# Shaping a minibinder for the phycoerythrocyanin alpha chain

A phenylalanine juts from a helix of the target, the phycoerythrocyanin alpha chain of Nostoc sp., and meets both the first and second helices of a 77-residue minibinder.

Target sequence: MKTPLTEAISAADVRGSYLSNTEMQAVFGRFNRARAGLAAAQAFSNNGKKWAEAAANHVYQKFPYTTQMSGPQYASTPEGKSKCVRDIDHYLRTISYCCVVGGTGPLDEYVVSGLSELNSALGLSPSWYVAALEFVRDNHGLNGDVAGEANIYLNYAINALS

Starting binder: MTKDEMIQIIKNYIDLVAEARPEMIPKGGFDEGLRRKVIDDVLEDTEQYIRILQDYYPGSQDLEDLMAKYKRFAALF

Computed backbone of the complex, before any changes:
């Protein structure tokens, strides 16, 4: 898994040295965020379904064709709507895992590593998920350092899909 | 940052995660494999910090004690 520590070790290996005192202090900085990160993960656990449902409705309002077009990739049926909510919830759960580990590793694996269940979710339009994640970022109601941790990984996912 | 400060930071983190364990990672049927991988990644990352410190401070009893604390912590998962 890619973490601040493994990235710093890789950079030190390229230059043939140990981590500097500055680099060591930087990688230990993740522990200073741990309380806020775990609180953010708990917020995702408590609210993830509600947030996914609200974000799906936002997607339908922003892209009306999502509920008007027929086909398994659209949300015109109850089954299509359930799939849209489930796909958004999967992103939110992966973001909560980033909050737990204090790094982007879970998202990097979700987007890249080909987890077979999550690969079918990537068959839908990235624009829907960008809109959904922006809605959650702007509407989760978290404050302070807890919001800061959640927004780091929400913004990372938004950028990766854009 | 001193060796003792780094050890104390890791100790505090271990205690924090142990206290929050039930709520740390949401349980779910579809993502149990991903959940297990995230747990393993948290444990491995924590261990890597301790092992890097052992490389920097070879023979340190305090780091041997920290590794023992880590292994008791890891057994909770």
């Amino acid at each position: 898994m890619k973490t601040p520590l493994t990235e710093a070790i890789s950079a030190a290996d390229v230059r043939g040295s140990y981590l500097s005192n500055t680099e060591m202090q930087a990688v230990f900085g993740r522990f200073n965020r741990a309380r806020a990160g775990l609180a953010a993960a708990q917020a995702f656990s408590n609210n993830g379904k509600k947030w996914a449902e609200a974000a799906a409705n936002h997607v339908y309002q922003k892209f009306p064709y999502t509920t008007q077009m027929s086909g398994p990739q659209y949300a015109s049926t109850p089954e299509g709507k359930s799939k849209c909510v489930r796909d958004i919830d999967h992103y939110l759960r992966t973001i909560s895992y980033c909050c737990v580990v204090g790094g982007t590793g879970p998202l990097d694996e979700y987007v890249v590593s080909g987890l077979s269940e999550l690969n079918s979710a990537l068959g839908l339009s990235p624009s829907w998920y960008v809109a959904a994640l922006e809605f959650v970022r702007d509407n989760h109601g978290l404050n302070g350092d807890v919001a800061g941790e959640a927004n780091i990984y929400l913004n990372y996912a938004i950028n990766a899909l854009s | 940052m001193t060796k003792d400060e780094m050890i104390q930071i890791i100790k505090n983190y271990i205690d924090l995660v142990a206290e929050a364990r039930p709520e740390m990672i949401p349980k779910g049927g579809f993502d149990e494999g991903l959940r297990r991988k995230v747990i393993d990644d948290v444990l491995e990352d924590t261990e890597q910090y301790i092992r890097i410190l052992q490389d920097y401070y070879p023979g340190s009893q305090d780091l041997e004690d920290l590794m023992a604390k880590y292994k008791r912590f890891a057994a909770l998962f």

Nothing here comes from an experiment: the structures and all effects on binding are a model's predictions. Residues belong to the binder unless marked as the target's.

## Variant 1: E23->D + K37->R

E23, in helix 1, touches target Q42, while K37, in helix 2, forms a salt bridge with target E109. What follows from two swaps that preserve charge?

Result: The prediction holds level, so the starting design stays. D23 hydrogen-bonds to target Q42 and S45, and R37 keeps the bridge, suggesting that both can fill the old roles.

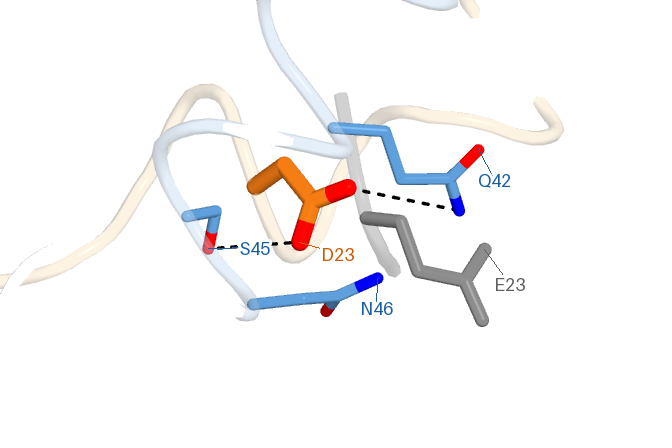
E23->D beside target Q42, S45 and N46, with the old side chain gray, the new one orange and target residues blue. The close-ups each come from a single predicted structure, whose polar contacts are dashed; the discussion ignores those that don't recur across predictions.

## Variant 2: M6->K

M6, in helix 1, lies against target M24 and F28. How does a charged side chain fare here?

Result: The variant ties in silico and is set aside. K6 retains only target F28, where its long carbon stem may stand in for methionine.

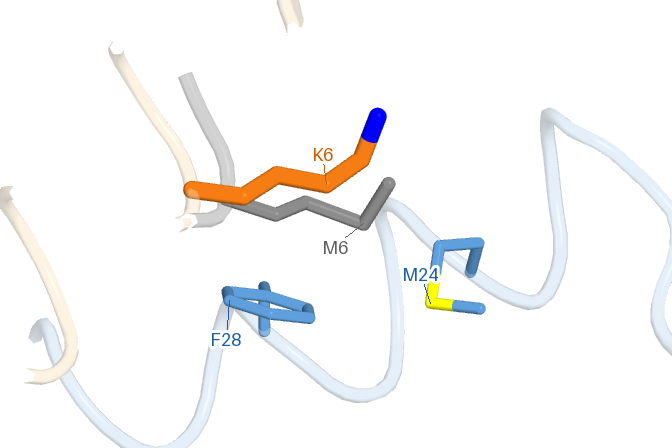
M6->K with target M24 and F28.

## Variant 3: V38->L + Q48->I

In helix 2, V38 meets target Y97 and V101, and Q48 grazes target L5 and T6. What does more hydrophobic bulk do?

Result: The modelled interface deteriorates, and both swaps are dropped. L38 adds target V100, I48 stays peripheral, and Y56 loses target M24. These contacts do not clearly explain the setback.

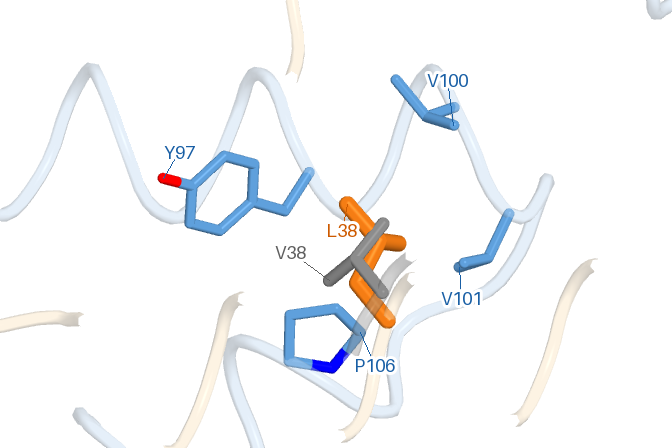
V38->L among target Y97, V100, V101 and P106.

## Variant 4: M24->V + K37->R

M24 ends helix 1 against target L38 and V100, and K37 pairs with target E109. What happens with a compact valine and an arginine?

Result: This pair comes out far ahead in the prediction and becomes the best design so far. V24 keeps target V100 and exchanges target L38 for A41 and Q42, while R37 preserves the salt bridge. Since arginine also appears in the neutral first variant, a snugger fit by valine is the likelier cause, though neither swap is tested alone.

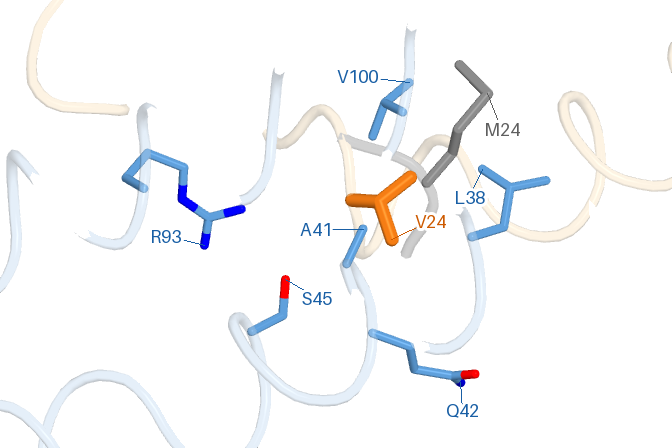
M24->V amid target L38, A41, Q42 and V100.

## Variant 5: I9->F + Q48->V

I9, in helix 1, contacts target F28 and F31, while Q48 skims target T3, L5 and T6. How do an aromatic ring and a small hydrophobe compare?

Result: Little changes in the prediction, and neither is kept. F9 touches only target F31 and V48 settles against target L5, so a loss and a gain may cancel.

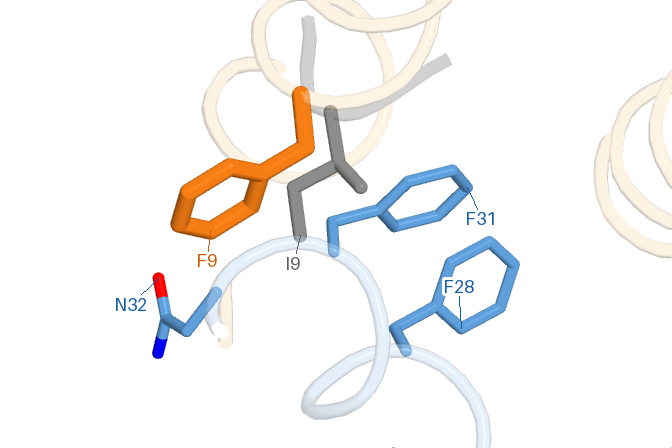
I9->F near target F28, F31 and N32.

## Variant 6: D41->Q

D41, in helix 2, now only brushes target M1 and V101. What does a longer, neutral side chain do?

Result: The modelled interface improves slightly, and Q41 is carried forward. It hydrogen-bonds to the backbone of target M1 and rests against target M1 and T3. The extra reach probably helps, although D45 loses its salt bridge to target R30.

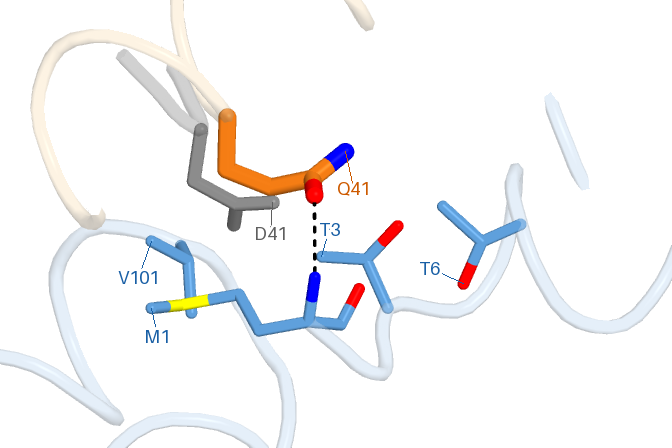
D41->Q with target M1, T3, T6 and V101.

## Variant 7: E23->D

E23 now hydrogen-bonds to target Q42 and N46, and through its backbone to target S45. Does its length matter?

Result: Shortening it makes no appreciable difference in silico, so glutamate stays. D23 keeps the bonds to target Q42 and S45, which suggests the one to target N46 is dispensable.

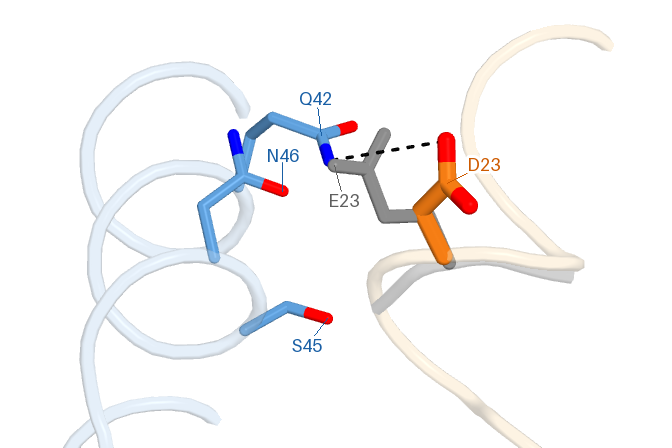
E23->D facing target Q42, S45 and N46.

## Variant 8: M6->E + I10->W

M6 and I10, a turn apart in helix 1, both lean on target F28. How does this patch receive an acid and a tryptophan?

Result: The variant underperforms badly in silico and is discarded. E6 still touches target F28, while W10 meets target F31 instead. A negative charge beside an aromatic ring, an oversized side chain, or both could be responsible.

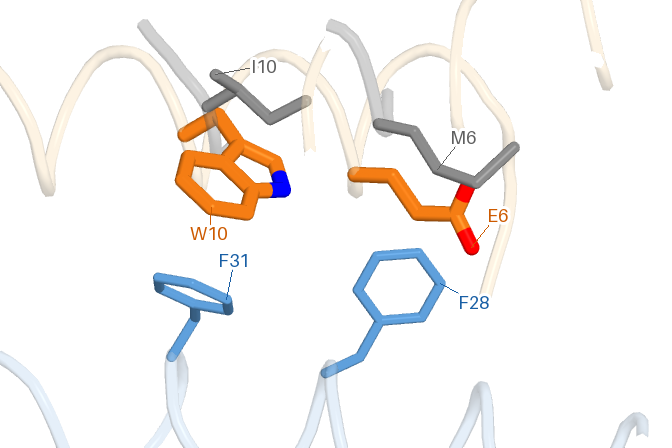
M6->E + I10->W against target F28 and F31.

## Variant 9: Y13->M + V24->Q

Y13, in helix 1, sits against target F31 and A34, and V24 against target A41, Q42 and V100. What if both become flexible chains?

Result: The modelled interface deteriorates sharply, and neither swap survives. The binder shifts, with M13 on target L38 and Q24 hydrogen-bonded to target R93. The old side chains plausibly help seat the helix, but their effects cannot be separated here.

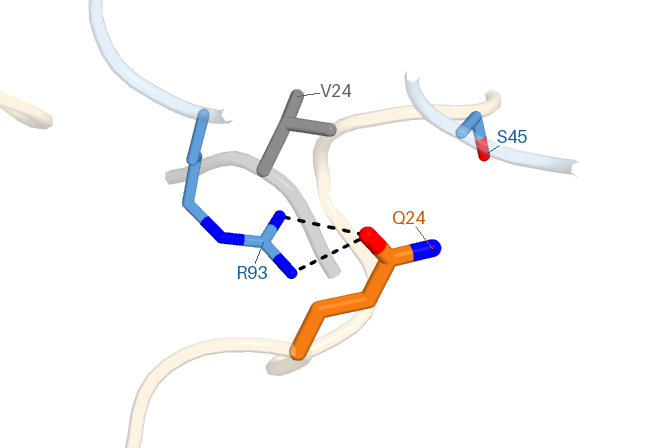
V24->Q near target S45 and R93, with the old binder laid onto the new pose.

## Variant 10: A18->K + I25->L

A18, in helix 1, has no lasting contact with the target, and loop residue I25 touches target V100. What comes of adding a charge and moving a branch?

Result: The prediction is essentially unchanged, and the pair is left behind. K18 finds no steady partner, while L25 keeps target V100 and adds target Y97, apparently an equivalent hydrophobic fit.

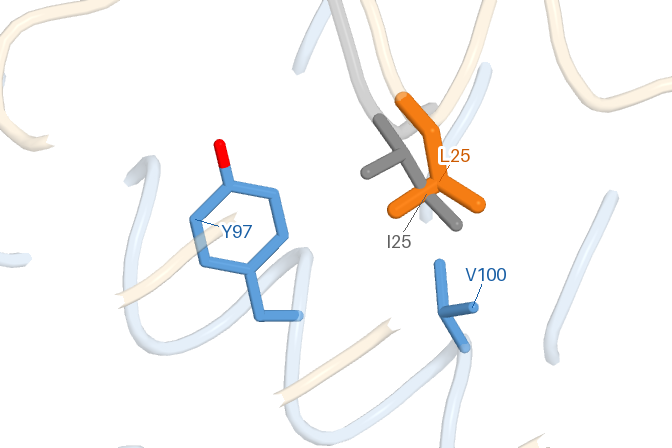
I25->L beside target Y97 and V100.

## Variant 11: Y13->Q

Y13 contacts target F31 and A34. How does a polar amide do in place of its ring?

Result: Glutamine comes out far behind in the prediction, so tyrosine stays. Q13 makes only glancing contact with target F31, A34 and L38, probably because it lacks a broad nonpolar face to cover them.

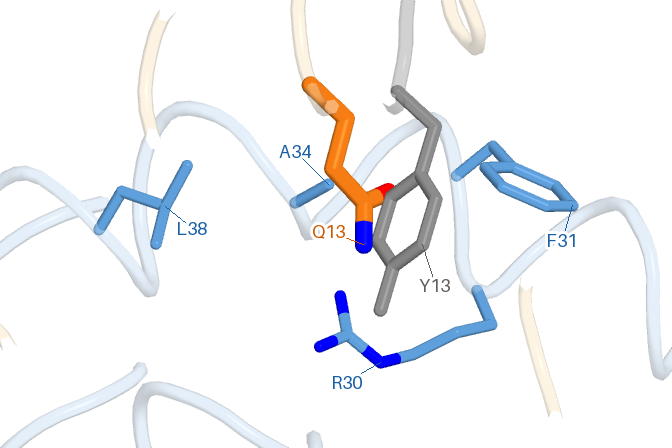
Y13->Q with target R30, F31, A34 and L38.

## Variant 12: I10->L

In the best design so far, I10 touches only target F28. Does its isomer behave differently?

Result: Leucine slightly outperforms isoleucine in silico and is kept. L10 reaches both target F28 and F31. Branching farther from the backbone may let it span the rings without tryptophan's bulk, and leucine generally suits helices.

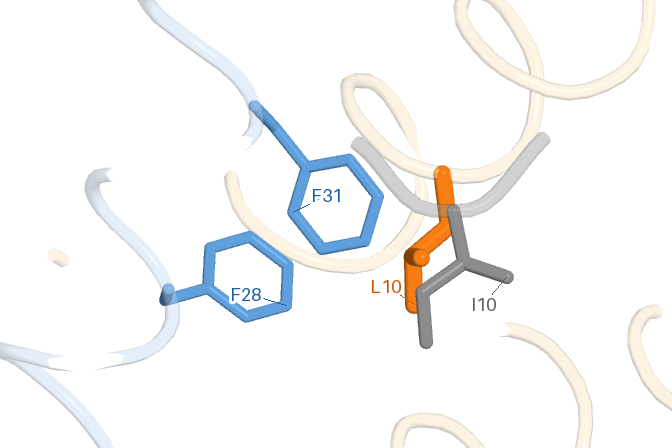
I10->L next to target F28 and F31.

## Variant 13: V38->L

V38 nestles against target M1, Y97 and V101. What does leucine do here on its own?

Result: The two draw level in the prediction, and valine remains. L38 trades target M1 for target V100. This hints that variant 3 suffers from Q48->I or from the combination, though the surrounding design differs.

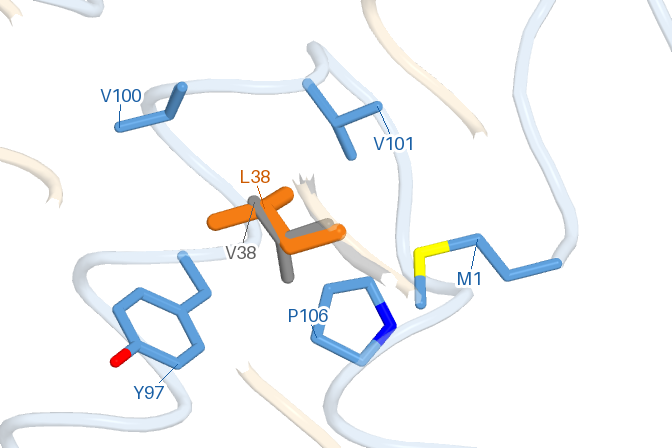
V38->L among target M1, Y97, V100 and V101.

## Variant 14: Y13->L

Y13 now lies across target R30, F31 and A34. How does an aliphatic hydrophobe compare?

Result: Leucine underperforms by a wide margin in silico and is rejected. L13 retains only target F31. Hydrophobicity alone seems insufficient without the reach and flat shape of tyrosine.

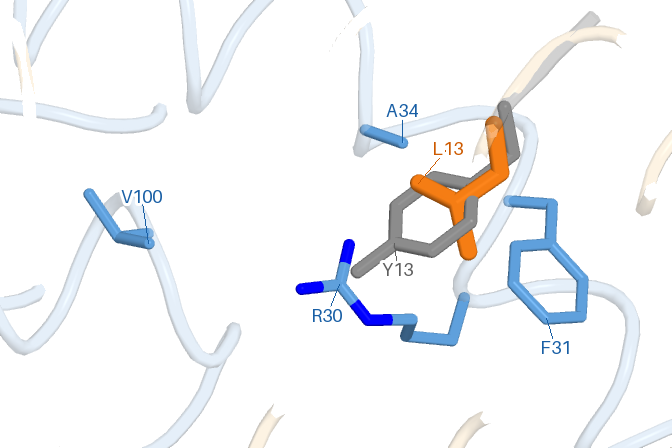
Y13->L near target R30, F31 and A34.

## Variant 15: E23->L + Y56->N

E23 contacts target Q42, S45 and N46. Y56, in helix 2, touches target N21 and M24 and hydrogen-bonds to the backbone of target L19, S20 and N21. What happens when both ends of the interface change?

Result: The modelled interface fares about the same, and the swaps are not adopted. L23 lies against target Q42 and S45 and keeps its backbone bond to the latter, while N56 scarcely reaches target M24. The contacts do not explain why losing the tyrosine's bonds costs so little.

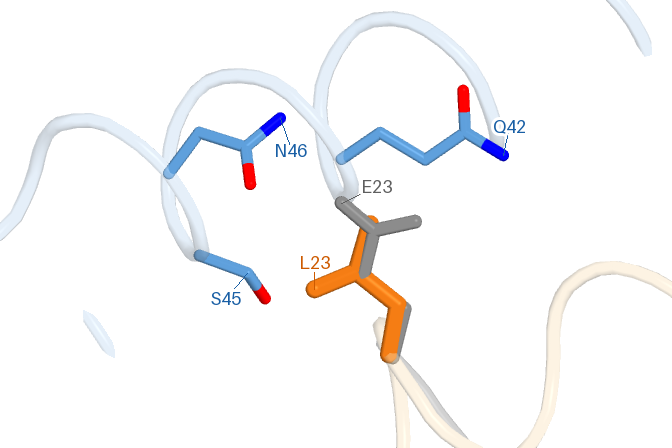
E23->L alongside target Q42, S45 and N46.

## The best design and what the target wants

The overall best carries I10->L + M24->V + K37->R + D41->Q. It comes out far ahead of the start in the prediction, and its interface is modelled with confidence.

Final binder: MTKDEMIQILKNYIDLVAEARPEVIPKGGFDEGLRRRVIDQVLEDTEQYIRILQDYYPGSQDLEDLMAKYKRFAALF

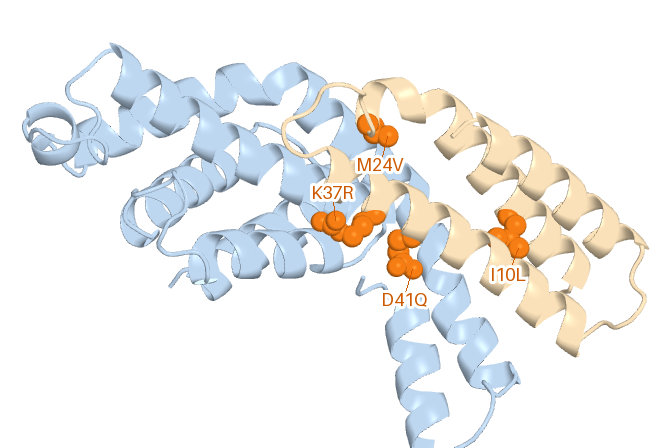
The final complex, with the target pale blue, the binder pale orange and side chains that differ from the start as orange spheres.

The predictions favor a hydrophobic cover over target F28 and F31, built from M6, I9, L10, Y13 and Y49. Tyrosine at position 13 is the clearest requirement, and leucine has a slight edge at 10. Near target A41 and V100 they favor a compact valine at 24, seen together with an arginine at 37 that pairs with target E109. Valine suffices at 38, and glutamine at 41 is mildly preferred for reaching the target's N-terminus. Position 23 appears tolerant.

The changes to avoid, by these predictions, are replacing Y13 with a smaller, nonaromatic side chain, combining an acid at 6 with tryptophan at 10, and pairing leucine at 38 with isoleucine at 48.